# Fitting an antibody to a CoA-binding domain

Our target was a CoA-binding domain-containing protein, possibly just one domain of it. The site was built from helices and neighbouring loops, with hydrophobic side chains set among charged and polar ones.

Here is the target sequence: MTFINPSNEEIYSILEKAKRIAVVGLSNKPERTSYHVSQVMQSAGYEIIPVNPVLAGQKILGETVYATLQEVPGQIDIVDIFRRSEFLLDIAKEFNKIDADVFWAQLGIEDEETATYLKEHGHQVIMNRCIKIEYGKMNEVK

And here is the starting antibody Fv: VH: QVQLQESGPGLVKPSETLSLTCTVSGFSITYFGVHWVRQAPGKGLEWLGVIYHDGVSSYNTPFTSRLTISVDTSKNQFSLKLSSVTAADTAVYYCARAHFDYIEHWGQGTLVTVSS VL: EIVLTQSPDFQSVTPKEKVTITCRASQSVIGTLHWYQQKPDQSPKLLIKHASILESGIPSRFSGSGSGTDFTLTINSLEAEDAATYYCQQTFTFPYTFGQGTKLEIK

In silico complex, binder last:
Amino acid sequence: MTFINPSNEEIYSILEKAKRIAVVGLSNKPERTSYHVSQVMQSAGYEIIPVNPVLAGQKILGETVYATLQEVPGQIDIVDIFRRSEFLLDIAKEFNKIDADVFWAQLGIEDEETATYLKEHGHQVIMNRCIKIEYGKMNEVK
Amino acid sequence: QVQLQESGPGLVKPSETLSLTCTVSGFSITYFGVHWVRQAPGKGLEWLGVIYHDGVSSYNTPFTSRLTISVDTSKNQFSLKLSSVTAADTAVYYCARAHFDYIEHWGQGTLVTVSS
Amino acid sequence: EIVLTQSPDFQSVTPKEKVTITCRASQSVIGTLHWYQQKPDQSPKLLIKHASILESGIPSRFSGSGSGTDFTLTINSLEAEDAATYYCQQTFTFPYTFGQGTKLEIK
């Protein structure tokens, strides 16, 4: 079965309501896409919560890095993923254990098995979409 | 290797529709956006819009009523249609591949002249 | 829409000199600004992404700096092959926009 993303209107509603974004695979290197995209979302007013086991305890974009999603305090609106598609299922299993609303895999990242797993557990899933681009599209429609 | 090639008629009459095709190779269109940019003779670069393989697109404001960008994933082709053209639409038209948002690969460009 | 204003529009330059081109945005684009080089009768080529990150294969004499609204492209020791028109582009928000261009010619 082929995964189909939510409608554009549903995606924009998610972004409009969201406040807290946990970013899995956020790099501390400014030349990396994960850093740049997260910086733009932070400038738009979203709270960025970096999650990266290798960089835990450091600061990225002025925010403390958590080792795992489970260590992030409180409810998460969007889990934003910059890890290669082969890691998505493991991350989805972690996602299923926390209080989070939306699983969002970035542009170029998708996995059918992961999408099936998440949907079977009642989760909202976005894949192969850049959150920065969608935020820009949302503002264009408004 | 990544390649983008624009093709289409070089001459279009005023009030008609300009129609171009961009044929791409050397990368999966599933993961990249294709931009259209034009340059009038002796002038600067003008961003027209972007489209992704799933049809998600954004157009520059002056063109929202006249421009359609589309994709045919089975042919690795992107298309641009600009309706109701005038001499002001005479330009070199480029298709280009972006890494997320900045353009890393440009096509060769094709000149389209709008003239009677 | 975000207007990018480059300075100068045109500059006649001597080889081996340092050349500085500026780009000012009408509102903050944070670091989402890129530089392209276009030689006569050629397609543009990416030089600098995200204000300061040199694209692979671009000579180290090119560098970029700035954030927010004020950005600079620098050529530390100009070579004859650098005669071209240079454009900045913002991709912070739609619609994406280019600066008007800066043409460099060799004296």

I'll mark antibody residues HC or LC, for heavy or light chain, numbered sequentially along each; residues without a prefix belong to the target. Every structure and effect on binding came from a structure prediction model, so take them as presumably sensible guesses rather than measurements.

At the outset, the heavy chain covered the loops around L107 and N128, the light chain lay along the helix bearing H36 and V40, and both reached the helix running from K132 to K137. Each mutant was compared with the best design up to that point, which I'll call the parent sequence.

## 1. HC D54→R / HC S57→E

We begin in CDR-H2, where HC D54→R / HC S57→E was predicted to diminish binding greatly. HC D54 had formed a salt bridge with R129, and the backbone of HC S57 had hydrogen-bonded to K137. The mutant could not be placed reliably. An arginine facing R129 plausibly brought repulsion, although either replacement could have been responsible.

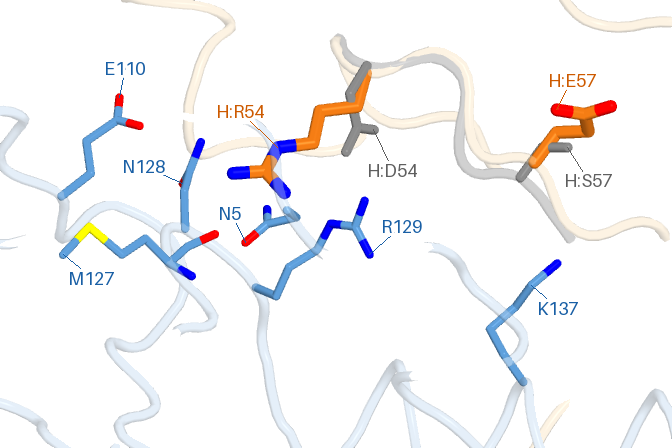
HC D54→R / HC S57→E laid onto the parent's pose, with old side chains gray, new ones orange, and target residues including R129 and K137 blue. These views use one predicted model apiece and draw its polar contacts as dashes; the text goes by what most predictions agree on, which may be fewer bonds.

## 2. HC Y31→F / LC T32→F

With HC Y31→F / LC T32→F, predicted affinity decreased sharply. In CDR-H1, HC Y31 had rested against G108, E110 and N128, while LC T32, in CDR-L1, had met H36. No dependable arrangement emerged, so I can only suggest that the tyrosine's hydroxyl was missed, or that phenylalanine was too bulky beside H36.

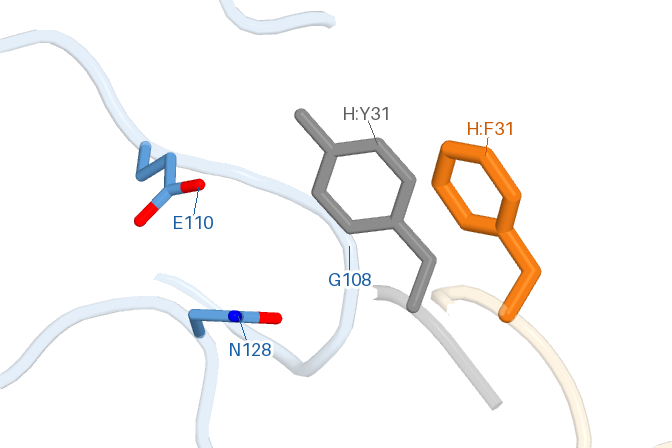
HC Y31→F beside G108, E110 and N128.

## 3. HC Y52→L / LC F94→W

The mutant HC Y52→L / LC F94→W was far less likely to bind, by the model. HC Y52 had covered L107 and I133, and LC F94, in CDR-L3, had lain across I133, G136, K137 and E140. Shrinking one side chain and enlarging the other may have spoiled their shared fit around I133, but the new complex was too uncertain to tell.

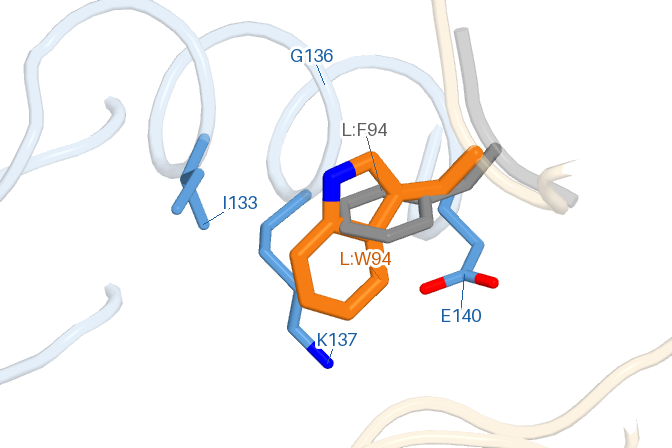
LC F94→W superimposed on the parent's pose, near I133, G136, K137 and E140.

## 4. HC F100→L / LC G31→S

Next, HC F100→L / LC G31→S was predicted to boost binding. In CDR-H3, HC F100 had contacted T33, V37, L107 and C130; the smaller leucine kept only C130. LC G31 had made no lasting contact, whereas serine hydrogen-bonded to Q39. Elsewhere, HC Y31 gained a hydrogen bond to E110.

Perhaps these polar contacts outweighed the lost packing, though neither replacement was tested alone. This mutant became the parent sequence.

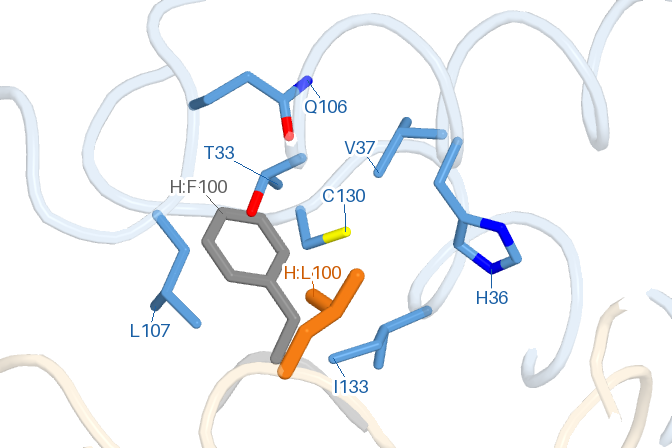
HC F100→L among target residues including T33, V37, L107 and C130.

## 5. HC Y31→D / LC F92→S

Predicted affinity decreased steeply with HC Y31→D / LC F92→S. HC Y31 had been touching G108 and N128 and bonding to E110, while LC F92 had covered V40. The model found no convincing placement for the mutant. Aspartate may have repelled E110, and serine would have offered the hydrophobic V40 little surface.

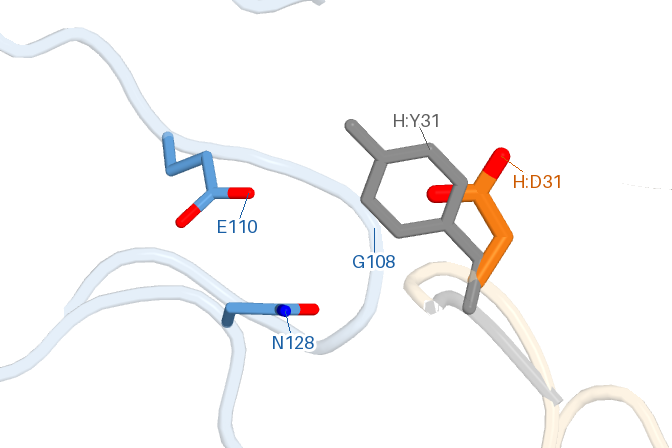
HC Y31→D with G108, E110 and N128.

## 6. LC I53→M

A lone replacement in CDR-L2, LC I53→M, made the antibody less likely to bind, by the model. Methionine leaned on E31, as isoleucine had. Over on the other chain, the backbone hydrogen bond from HC S57 to K137 disappeared. The local contacts did not explain this result.

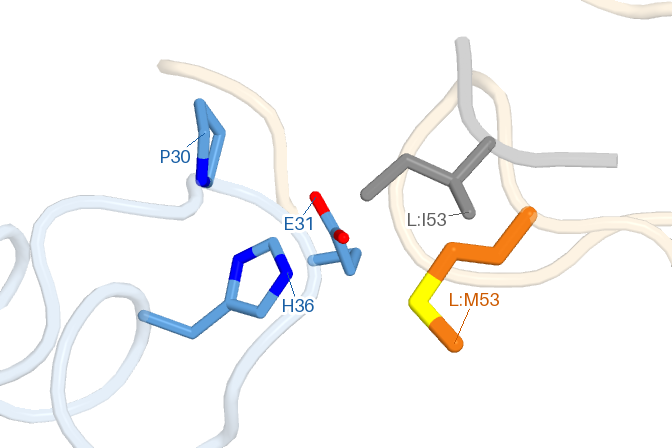
LC I53→M near P30, E31 and H36.

## 7. HC Y52→S

HC Y52→S was predicted to diminish binding. Serine traded the ring's packing against L107 and I133 for a hydrogen bond to K137. HC H53 also bonded to the backbone of N128, and HC L100 reached T33, but LC F94 let go of I133 and HC S57 lost its bond to K137.

Notice that new hydrogen bonds were not enough. My reading is that this hydrophobic patch needed a broad side chain over it.

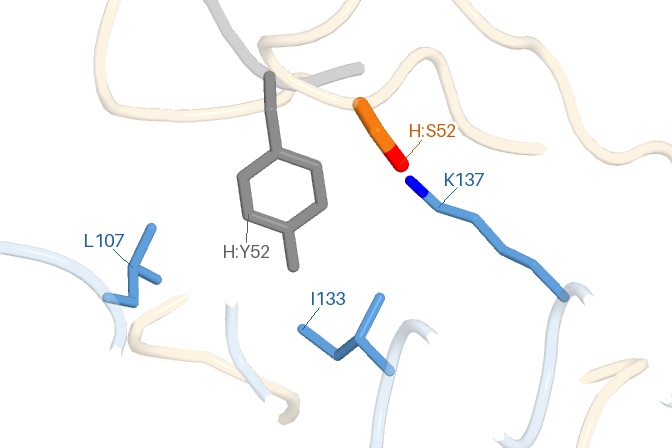
HC Y52→S facing L107, I133 and K137.

## 8. HC Y31→K / HC S58→A

For HC Y31→K / HC S58→A, predicted affinity decreased. You might have expected lysine to pair with E110, but it only grazed L107 and G108, giving up the tyrosine's packing and hydrogen bond. Alanine, lacking a hydroxyl, lost the bond from HC S58 to E140 and merely brushed K137. The backbone bond from HC T30 to N128 went too. Either replacement could have contributed.

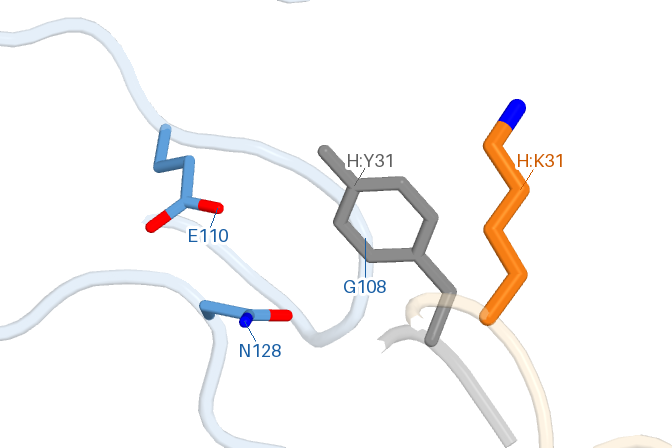
HC Y31→K beside G108, E110 and N128.

## 9. HC Y31→K / LC I53→T

The combination HC Y31→K / LC I53→T was much less likely to bind, by the model. Lysine held on to G108 but lost the tyrosine's contacts with N128 and E110. Threonine still met E31, and HC L100 picked up V37. The visible losses pointed toward the lysine, without clearly accounting for so large a drop.

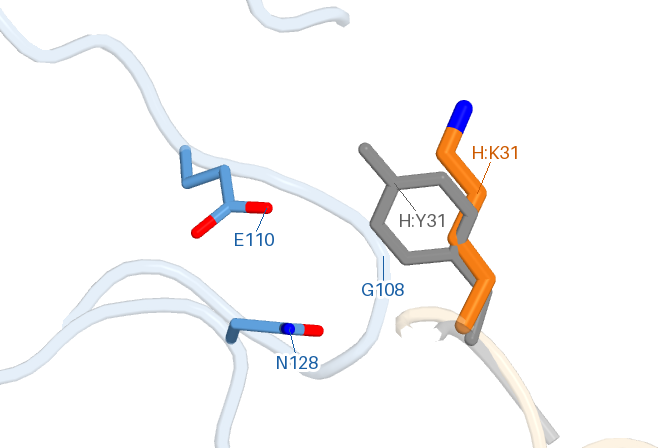
HC Y31→K shown against G108, E110 and N128.

## 10. HC Y31→K / LC T32→S

Together, HC Y31→K / LC T32→S were predicted to diminish binding severely. In the parent sequence, the tyrosine had engaged G108, E110 and N128, and the threonine H36. This time there was no trustworthy structure to inspect. All three lysine mutants had now fared poorly, which cast suspicion on the lysine and said little about its partners.

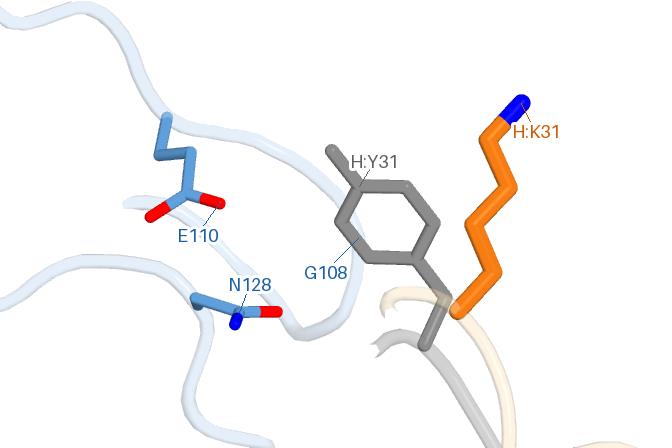
HC Y31→K and the nearby G108, E110 and N128.

## 11. HC S57→E / LC I30→Y

HC S57→E / LC I30→Y brought a large decrease in predicted affinity. LC I30 had nestled against Q39, V40 and S43, where tyrosine may have been too large. HC S57 had bonded to K137 through its backbone, so an acidic side chain was no guarantee of a salt bridge. The model could not settle on a complex, leaving both ideas open.

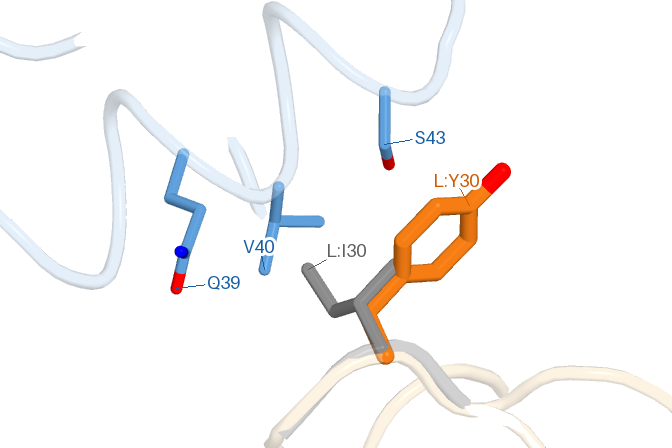
LC I30→Y laid onto the parent's pose, beside Q39, V40 and S43.

## 12. HC H99→E / LC T32→S

With HC H99→E / LC T32→S, the antibody was far more likely to bind, by the model. HC H99 had only skimmed T33, and glutamate only skimmed L107. At LC position 32, serine exchanged the threonine's packing against H36 for a hydrogen bond to K132. Around them, HC L100 gained T33 and V37, LC T93 bonded to the backbone of G136, and LC I30 lost Q39.

The smaller serine may have let the loops settle more snugly, but I cannot separate its effect from the glutamate's. Remember that it also appeared in mutant 10: an unfavorable pair need not condemn both members. Both replacements entered the parent sequence.

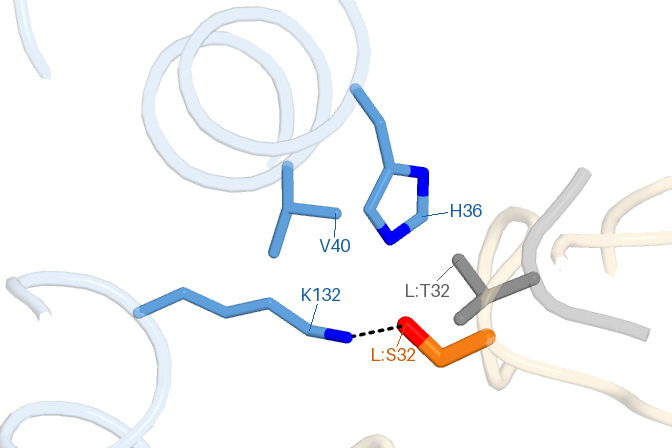
LC T32→S among H36, V40 and K132.

## 13. LC F92→L

Predicted affinity increased with LC F92→L alone. Phenylalanine had pressed against V40, whereas leucine made only glancing contact with V40 and G136. The gains lay farther along CDR-L3: LC F94 formed a backbone-to-backbone hydrogen bond with V141, and LC P95 packed against that same valine, while LC T93 lost its bond to G136.

Presumably, removing the ring let this loop sit differently on the target. The replacement was carried forward.

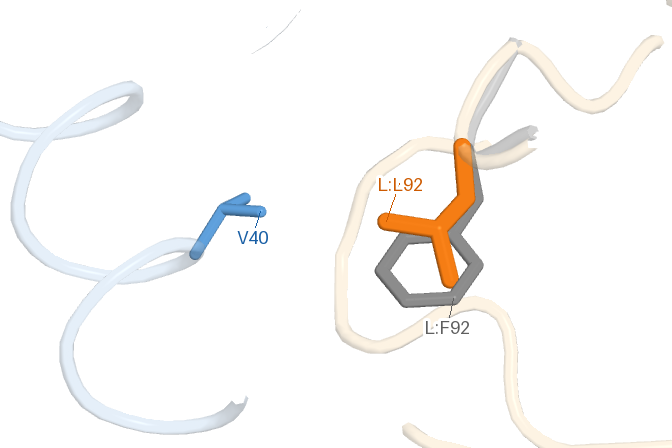
LC F92→L next to V40.

## 14. HC S57→D / LC Y96→I

HC S57→D / LC Y96→I was predicted to diminish binding greatly. Neither new residue kept a steady contact, so the backbone bond to K137 and the tyrosine's light touch on I133 both vanished. HC V56 also came away from I133, and LC F94 lost its bond with V141. HC D54 swapped a backbone hydrogen bond to R129 for a salt bridge, which apparently could not make up for the losses. The parent sequence stayed as it was.

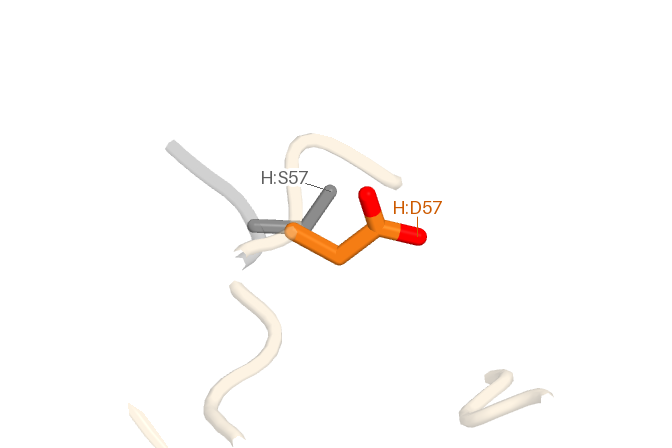
HC S57→D, with no target residue close enough to be drawn.

## What this target asked of a binder

The best design was mutant 13, carrying HC H99→E / HC F100→L / LC G31→S / LC T32→S / LC F92→L. By the model, it was far more likely to bind than the starting antibody, and its interface was predicted with confidence.

Here is its sequence: VH: QVQLQESGPGLVKPSETLSLTCTVSGFSITYFGVHWVRQAPGKGLEWLGVIYHDGVSSYNTPFTSRLTISVDTSKNQFSLKLSSVTAADTAVYYCARAELDYIEHWGQGTLVTVSS VL: EIVLTQSPDFQSVTPKEKVTITCRASQSVISSLHWYQQKPDQSPKLLIKHASILESGIPSRFSGSGSGTDFTLTINSLEAEDAATYYCQQTLTFPYTFGQGTKLEIK

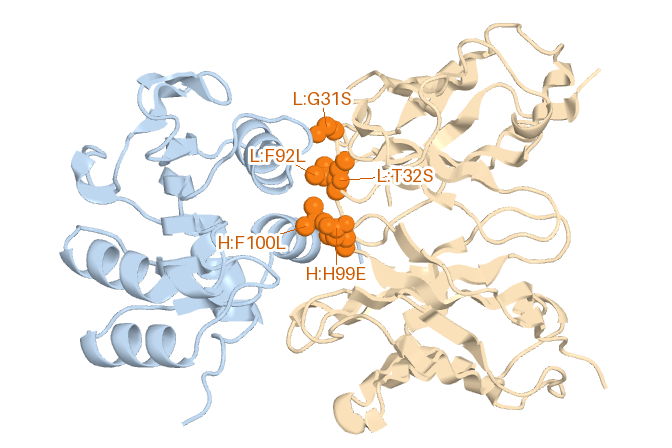
The whole final complex, with the target pale blue, the antibody pale orange, and side chains that differ from the start as orange spheres.

So what should you take away? The predictions favored keeping aromatic rings at HC Y52, over L107 and I133; at HC Y31, against G108 and N128 with a hydrogen bond to E110; and at LC F94, along I133 to E140. Of these, only HC Y52 was tested alone. Leucine was enough at HC position 100, beside T33, V37 and C130, and was preferred to phenylalanine at LC position 92.

For the polar surface, the favored designs used small hydroxyl side chains: LC S31 toward H36 and Q39, LC S32 toward K132, and HC S58 toward E140. They kept HC D54 near R129 and the untested salt bridge from HC D101 to K132, and they included HC E99, whose role remained unclear.

The predictions argued against serine at HC position 52 and methionine at LC position 53. More tentatively, since the evidence came from pairs, they discouraged charge at HC position 31, arginine at HC position 54, acids at HC position 57, and bulky rings at LC positions 30 and 32. Overall, they favored a binder that kept the hydrophobic patch covered and met the polar side chains on the helices with small hydrogen-bonding partners.